# Mutations at a nanobody interface with a blue copper domain

A tyrosine, flanked by a leucine and several acidic side chains, marks the site considered here on a blue (type 1) copper domain-containing protein from Bdellovibrionales. All structures and binding effects are computed, not measured, and may be mistaken.

Target sequence: MKYAILVCLMFSAHVQAGEHTVTQKDKKFSQTEIKIKVGDSISFKNDEKDVTHNVYSLGPTNEFELKSQAPGEVSKVEFKKPGTTDVECAIHTGMKLKVTVEK

Starting nanobody (VHH, 120 residues): QVQLQESGGGLVQAGGSLRLSCAASGSTSSIIAIGWYRQAPGKEREFVAGIRGDGRLQYADSVKGRFTISRDNDTVYLQMNSLKPEDTAVYYCAAVPPDRRRPGRLYRYWGQGTQVTVSS

This is the structural model for those sequences.
């Protein structure tokens, strides 16, 4: 009894970073902008039937490149710095998602 | 291939100005992004300012209002005003040309760097 109560209380006090999902389909992101908090992650899901993507950010903060992302792949990116960046596709110009990372 | 040559670095007193140039040669007509990074002694290379292929300008927060990036054909300029000792670094031009025949991979080319030293 005493040990189970202590363990339950410690688990319930724990705060987790947010997890978000953005999909790519028909050569578009599922949304044009998203607001997240520092430390949150976005899972980029390629929901195309037969189209490859390369989702990237060139900054000014939170630079990354997923490289070849085949249909059905899910790639998780943690956003560690506050600020705004455009997330794009290196294969399909005009695909753009504005990510705003708040403190 | 893209080749990048920086110039315009030097020694300047705090509060002064410098203008960096980056001459790009090779296949430069459709660059996805071009701009400037810097690396101070003992620190990692960091983004300073950039121009996207569609004309969007981007600046690091630490240089906003003091630095201005511009492009004239195959030359990219960084006007640096109100320089601080903290701006002391090697400044590198970097470019991301289009991937013509490969599945949309990003290739980043670097110049050799130009030293900027800001004395207090």
């Amino acid at each position: 009894m005493k040990y189970a109560i202590l363990v339950c209380l410690m688990f319930s006090a724990h705060v987790q970073a947010g997890e978000h999902t953005v999909t790519q389909k028909d050569k578009k992101f599922s949304q044009t902008e998203i607001k997240i908090k520092v430390g949150d992650s976005i899972s980029f899901k390629n929901d195309e039937k037969d189209v490859t993507h390369n989702v990237y950010s060139l900054g000014p903060t939170n630079e990354f490149e997923l490289k070849s992302q085949a249909p059905g792949e899910v790639s998780k990116v943690e956003f560690k710095k506050p600020g705004t960046t455009d997330v794009e596709c290196a294969i399909h110009t005009g695909m753009k998602l504005k990510v705003t990372v708040e403190k | 291939q893209v080749q990048l040559q920086e110039s315009g670095g030097g020694l300047v007193q705090a509060g002064g100005s410098l203008r960096l140039s980056c001459a790009a040669s090779g296949s430069t007509s459709s660059i996805i992004a071009i701009g400037w990074y810097r690396q101070a002694p003992g620190k990692e290379r960091e983004f300073v300012a950039g121009i996207r292929g569609d004309g969007r300008l981007q600046y690091a927060d630490s240089v906003k209002g003091r630095f201005t990036i511009s492009r004239d054909n195959d030359t990219v300029y960084l006007q640096m005003n109100s320089l601080k000792p903290e701006d002391t670094a090697v400044y590198y031009c970097a470019a991301v040309p289009p991937d013509r025949r490969r599945p949309g991979r990003l290739y980043r080319y670097w110049g050799q760097g130009t030293q900027v030293t800001v004395s207090s």

Numbering is sequential along each chain and follows no antibody scheme. Residues belong to the binder unless marked as the target's.

Initially, CDR3 places L106 against target Y56, E65 and A90, while R105 and R108 pair with target E65 and E63, respectively. In CDR2, R52 engages target Y56, L58 and E88, and R56 bridges target D86 and E88. Framework Y37 hydrogen-bonds to target E63, and F47 rests on target P60. Each variant is made from and compared with the reference, the best design so far.

## 1. I32F and L106G

For I32F with L106G, the predicted binding verdict is strongly unfavorable. CDR1 I32 only grazes target Y56 in the reference, whereas L106 lies against that ring and hydrogen-bonds to target E65 through its backbone. The variant has no reliable pose. Glycine plausibly removes packing and loosens CDR3, although I32F may contribute.

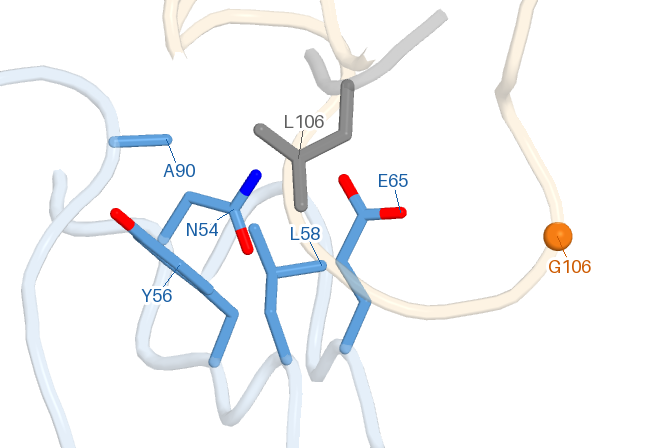
L106G overlaid on the reference pose, with the old side chain gray, the new residue orange and target N54, Y56, L58, E65 and A90 blue. Only one of the repeated predictions is pictured each time, with dashes for its possible hydrogen bonds; a bond that most other predictions lack is treated as absent in the text.

## 2. Y59W and P103D

By the model's reckoning, the Y59W/P103D variant is a much weaker binder than the reference. CDR2 position 59 loses its light touch on target P60, CDR3 D103 now brushes target S68, and R105 loses its salt bridge to target E65. An added carboxylate may suit this acidic surface poorly, but the contacts do not explain so large a decline.

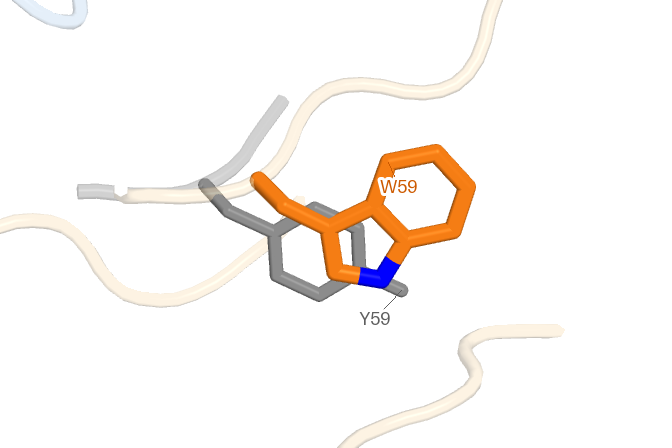
Y59W, with no target residue near enough to draw.

## 3. Q58W and P103Y

In summary, Q58W with P103Y is a large predicted setback. CDR2 Q58 hydrogen-bonds to the backbone of target G59 in the reference, while P103 has no lasting partner. The variant cannot be placed with confidence, so crowding by the new aromatic rings is only a possible cause.

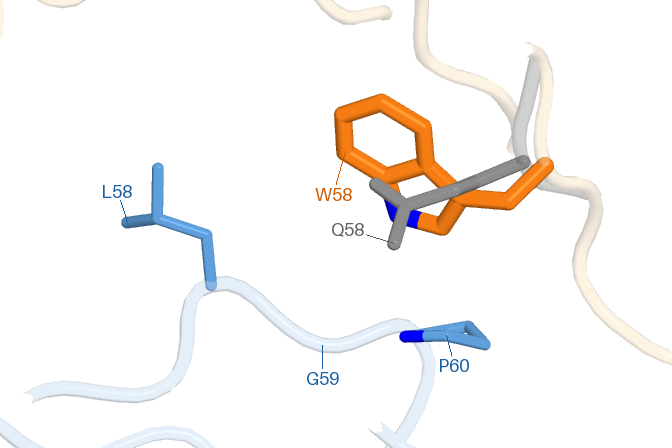
Q58W overlaid on the reference pose beside target L58, G59 and P60.

## 4. R52Q and R108S

The R52Q/R108S variant's affinity is predicted to sink far below that of the reference. R52 ordinarily forms a salt bridge with target E88, and R108 another with target E63. No dependable pose emerges. Glutamine and serine can hydrogen-bond but carry no charge, so the variant probably complements the acidic site less well.

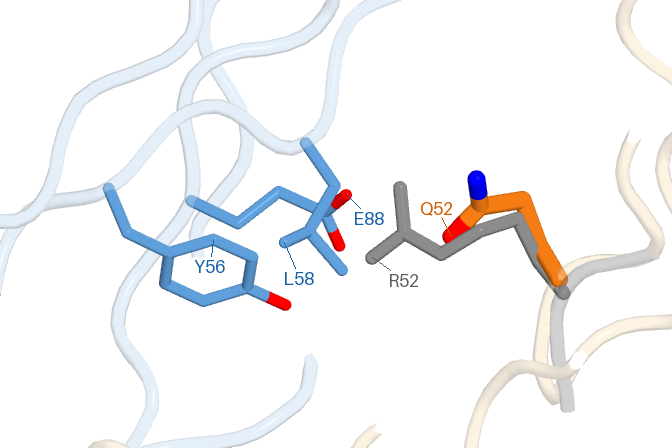
R52Q overlaid on the reference pose beside target Y56, L58 and E88.

## 5. R52N and R108V

The computed binding outcome for R52N with R108V, relative to the reference, is a heavy loss. The same arginines give way to a short amide and a branched hydrocarbon, and the binding geometry is uncertain. Neither replacement can form a salt bridge with target E88 or E63, again suggesting that charge and reach matter.

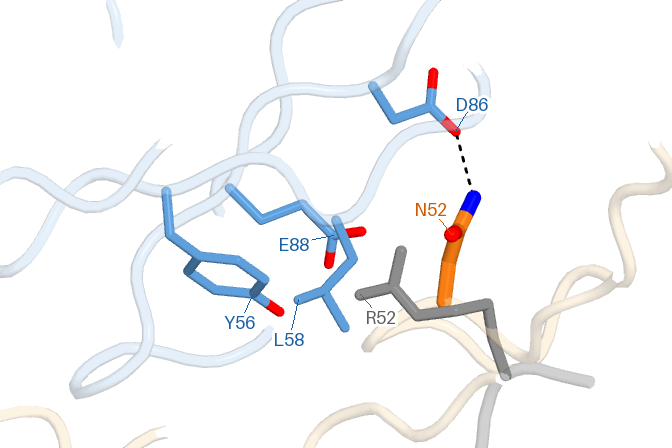
R52N with target Y56, L58, D86 and E88.

## 6. P103T and L106Y

For P103T with L106Y, the modelled binding verdict is strongly unfavorable. Of these CDR3 residues, only L106 has steady contacts in the reference, and the variant's own contacts are unresolved. A long, rigid phenol may fit poorly where leucine nestles among target Y56, E65 and A90.

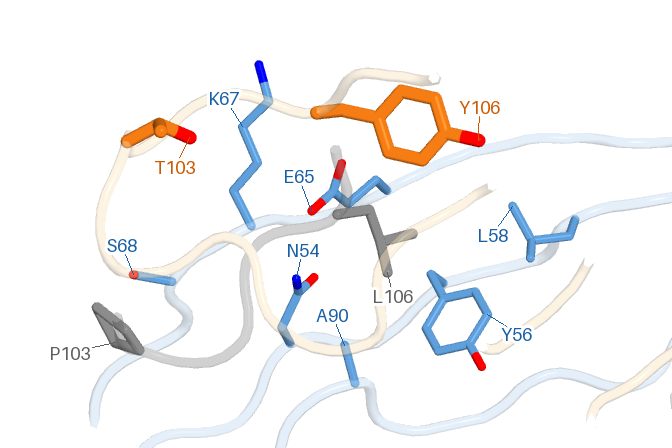
L106Y and P103T overlaid on the reference pose near target N54, Y56, E65, S68 and A90.

## 7. R52A and P103F

The model rates the R52A/P103F variant a far weaker binder than the reference. Alanine cannot reproduce the hydrogen bond to target Y56, the packing against target L58 or the salt bridge to target E88 that R52 supplies. That is a plausible cause, but no trustworthy pose is available to show what the ring at position 103 does.

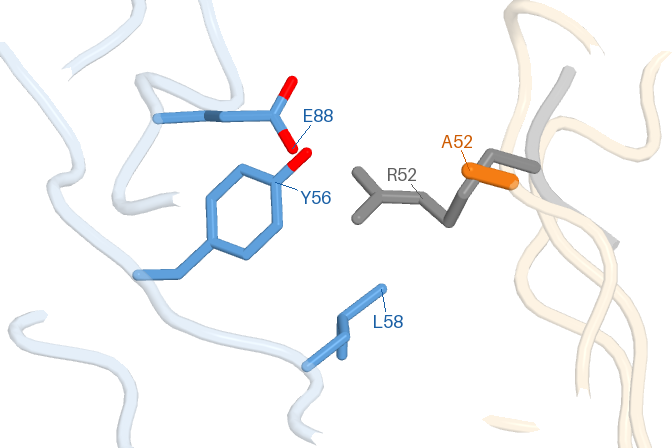
R52A overlaid on the reference pose beside target Y56, L58 and E88.

## 8. P103K and R108S

P103K with R108S amounts to a major predicted setback. Net charge is conserved, but a cation leaves position 108, which pairs with target E63, and appears at a position with no steady partner. Although the variant's pose is unsettled, the result suggests that the placement of charge matters beyond its total.

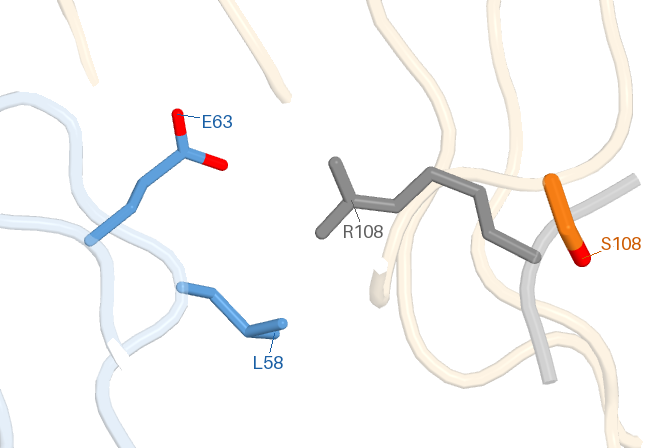
R108S with target L58 and E63.

## 9. R52K and P103T

The R52K/P103T variant's affinity is expected to fall below that of the reference. K52 keeps the salt bridge to target E88 but loses the contacts with target Y56 and L58, and T103 stays unengaged. Elsewhere, I32 settles against target Y56, G104 gains a backbone hydrogen bond with target S68, and R105 loses its bridge to target E65. Lysine seems to replace the charge of arginine but not its broad, hydrogen-bonding guanidinium group.

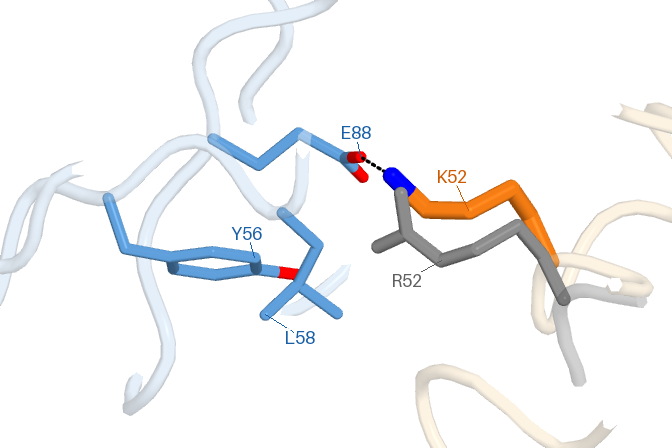
R52K with target Y56, L58 and E88.

## 10. R56V and G104R

Against the reference, the predicted binding outcome for R56V with G104R is a large loss. R56 originally bridges target D86 and E88 despite the like charge of target K96 nearby, and the G104 backbone hydrogen-bonds to target N54. The variant finds no convincing placement. Valine cannot make those bridges, and arginine may strain a loop conformation that glycine allows.

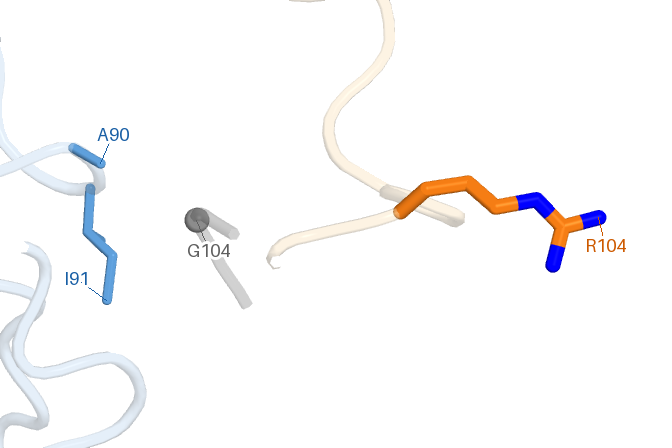
G104R overlaid on the reference pose beside target A90 and I91.

## 11. P103I and R105Y

For P103I with R105Y, the computed binding verdict is very unfavorable. In the reference, R105 pairs with target E65 and lies along the similarly charged target K67. Tyrosine would remove both attraction and repulsion, while isoleucine lifts proline's constraint on CDR3. Without a reliable pose, the cause remains open.

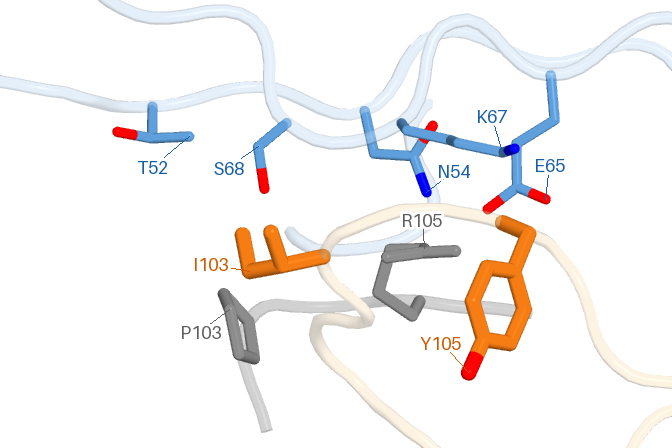
R105Y and P103I overlaid on the reference pose near target T52, N54, E65, K67 and S68.

## 12. I31F and P98F

By the model's reckoning, the I31F/P98F variant is a stronger binder than the reference. CDR1 position 31 still has no steady contact, while CDR3 F98 newly grazes target T93. Q58 loses its hydrogen bond to target G59, and R105 loses both its bridge to target E65 and its proximity to the charge of target K67. These contacts do not readily explain the gain. Both mutations are carried forward.

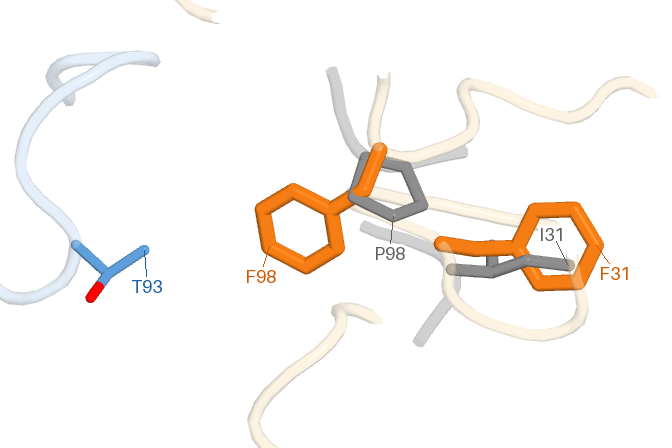
P98F and I31F with target T93.

## 13. R52Y and F98E

In summary, R52Y with F98E is a severe predicted setback. The binder adopts a different pose. Y52 abandons target Y56 and E88, hydrogen-bonds to the backbone of target T52 and N54, and lies against both, along with target H53 and I91. E98 pairs with target K67 but sits near the like charge of target E65. The new contacts apparently fail to compensate for the lost arrangement.

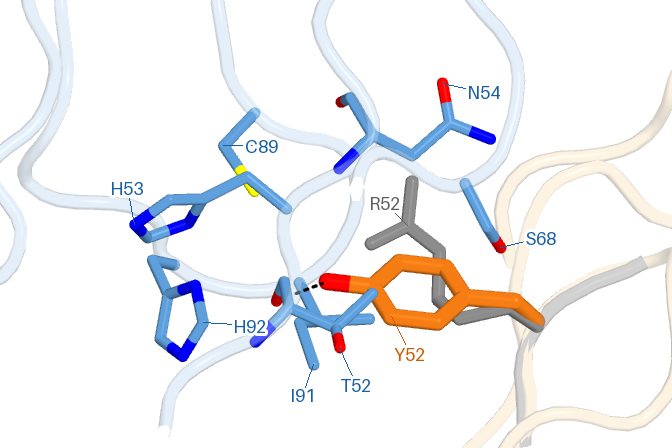
R52Y, with the earlier binder overlaid on the new pose, near target T52, H53, N54 and I91.

## 14. A33N and L106I

The A33N/L106I variant's modelled affinity drops far below that of the reference. CDR1 N33, like alanine, only brushes target L58. I106 keeps leucine's packing partners but loses the backbone hydrogen bond to target E65. Y37 parts from target E63, R52 trades its hydrogen bond to target Y56 for packing and a salt bridge with target D86, and I32 moves against target Y56. Branching near the backbone at 106 may shift the interface, though A33N could also be responsible.

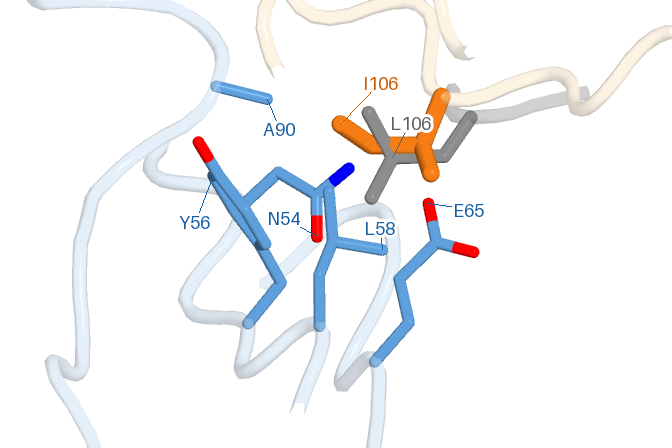
L106I with target N54, Y56, L58, E65 and A90.

## 15. Y59D and L106Y

The predicted binding outcome for Y59D with L106Y, compared with the reference, is a steep loss. Y59 has only a marginal contact with target P60 to give up, whereas L106 is closely engaged. As in variant 6, no secure pose results, which casts suspicion on the shared tyrosine without isolating it.

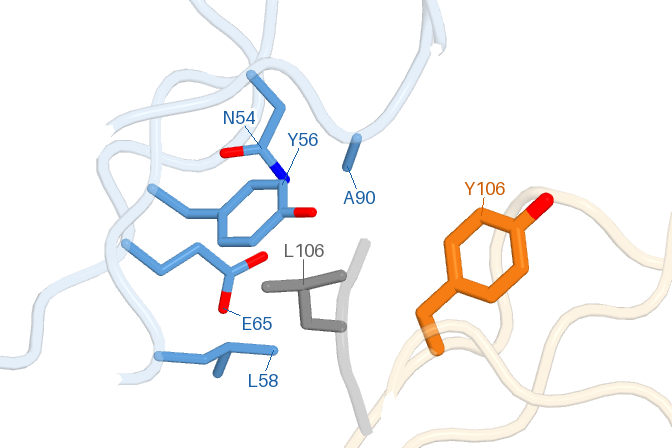
L106Y overlaid on the reference pose beside target N54, Y56, L58, E65 and A90.

## 16. I32Y and L106R

For I32Y with L106R, the predicted binding verdict is strongly unfavorable. In the reference, I32 skims target Y56 and L58, and L106 rests against target Y56, E65 and A90. The variant's contacts cannot be assigned. Despite the neighboring glutamate, arginine may be too long and polar for this spot, and Y32 could add crowding.

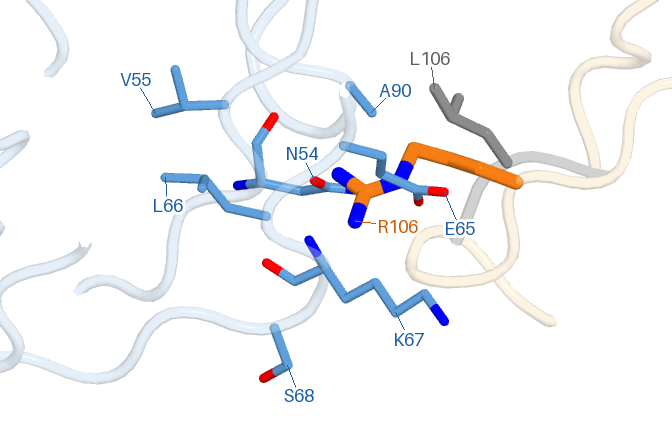
L106R overlaid on the reference pose near target N54, E65, K67, S68 and A90.

## 17. I32L and V96T

The model rates the I32L/V96T variant a stronger binder than the reference. L32 packs against target Y56 and A90, where isoleucine makes only glancing contacts, and CDR3 T96 retains valine's contact with target L58. P103 gains a backbone hydrogen bond to target N54 and leans on target I91, while G104 bonds backbone to backbone with target S68. Moving the branch point at 32 may let the loops seat more closely, but T96 may share the credit. Both mutations enter the reference.

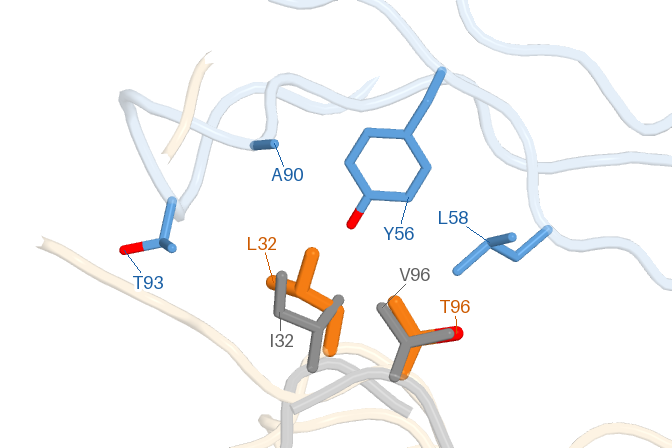
I32L and V96T with target Y56, L58, A90 and T93.

## 18. A33K and P97T

A33K with P97T amounts to a predicted improvement. Alanine scarcely reaches target L58, whereas K33 lies along it, hydrogen-bonds to its backbone and forms a salt bridge with target E63. CDR3 position 97 remains unengaged. L32 and R52 also pack against target L58, and Q58 regains its bond to target G59. F98 leaves target T93, G104 loses its bond to target N54, and R105 no longer sits near the charge of target K67. Lysine's hydrocarbon stem and charged tip appear to suit a leucine beside an acid, although P97T may help by relaxing CDR3. Both mutations are kept.

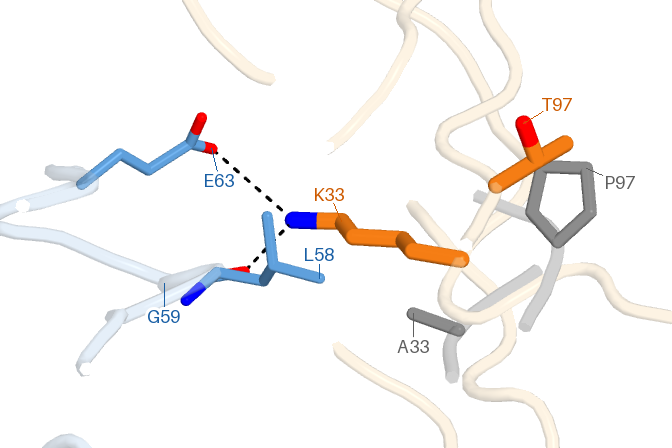
A33K and P97T with target L58, G59 and E63.

## 19. K33L and F98P

The K33L/F98P variant's affinity is expected to stay about level with that of the reference. L33 retains packing against target L58 without lysine's polar bonds, and P98 gives up the contacts that F98 now makes with target A90 and I91. L32 and R52 withdraw from target L58, and R56 loses its bridge to target E88. New hydrogen bonds from Q58 to the target L58 backbone and from G104 to target N54, plus a salt bridge from R105 to target E65, may offset these losses. Neither mutation is retained.

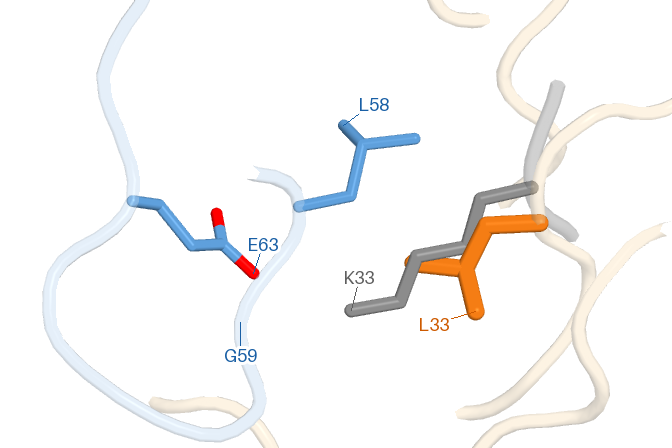
K33L with target L58, G59 and E63.

## The resulting design

The best design is variant 18, which carries I31F, I32L, A33K, V96T, P97T and P98F. It is predicted to bind far better than the starting nanobody, and its interface is modelled with confidence.

Final sequence: QVQLQESGGGLVQAGGSLRLSCAASGSTSSFLKIGWYRQAPGKEREFVAGIRGDGRLQYADSVKGRFTISRDNDTVYLQMNSLKPEDTAVYYCAATTFDRRRPGRLYRYWGQGTQVTVSS

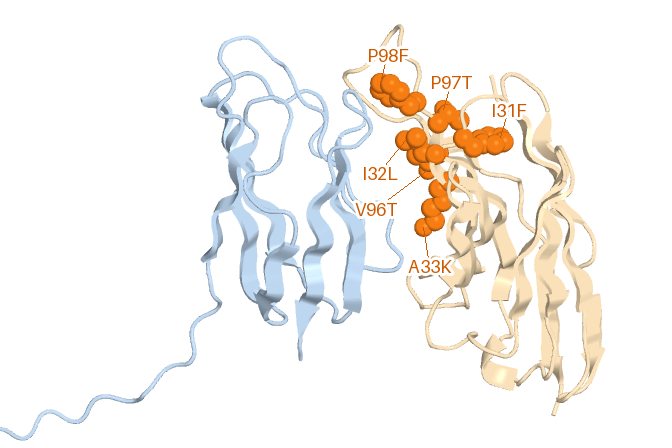
The whole final complex, with the target pale blue, the binder pale orange and side chains that differ from the start as orange spheres.

## What this target wants from a binder

The predictions favor close nonpolar packing on target Y56 and L58, surrounded by long cationic side chains that reach the acids. L106 lies against target Y56 and bonds through its backbone to target E65, while L32, K33, R52 and T96 gather around target L58. R52 pairs with target E88, R56 with target D86 and E88, and K33 and R108 with target E63, which also accepts a hydrogen bond from Y37. At the edges, F47 and Q58 meet target P60, F98 and P103 cover target I91, and the G104 backbone bonds to target S68.

The predicted gains come from positions that start with light or no contact, or from a similarly sized substitution such as V96T. Leucine at 32 and a side chain at 33 long enough to lie along target L58 appear suitable. K33 and F98 can be exchanged together for leucine and proline at little computed cost, and the R105 salt bridge seems dispensable.

The predictions argue against replacing L106, even with isoleucine, or R52, for which the lysine variant fares least badly. They also disfavor the variants that remove the charge at 56 or 108, put bulky residues at 58 or 104, or add acidic side chains. Every variant pairs two mutations, so these preferences at individual positions remain inferences.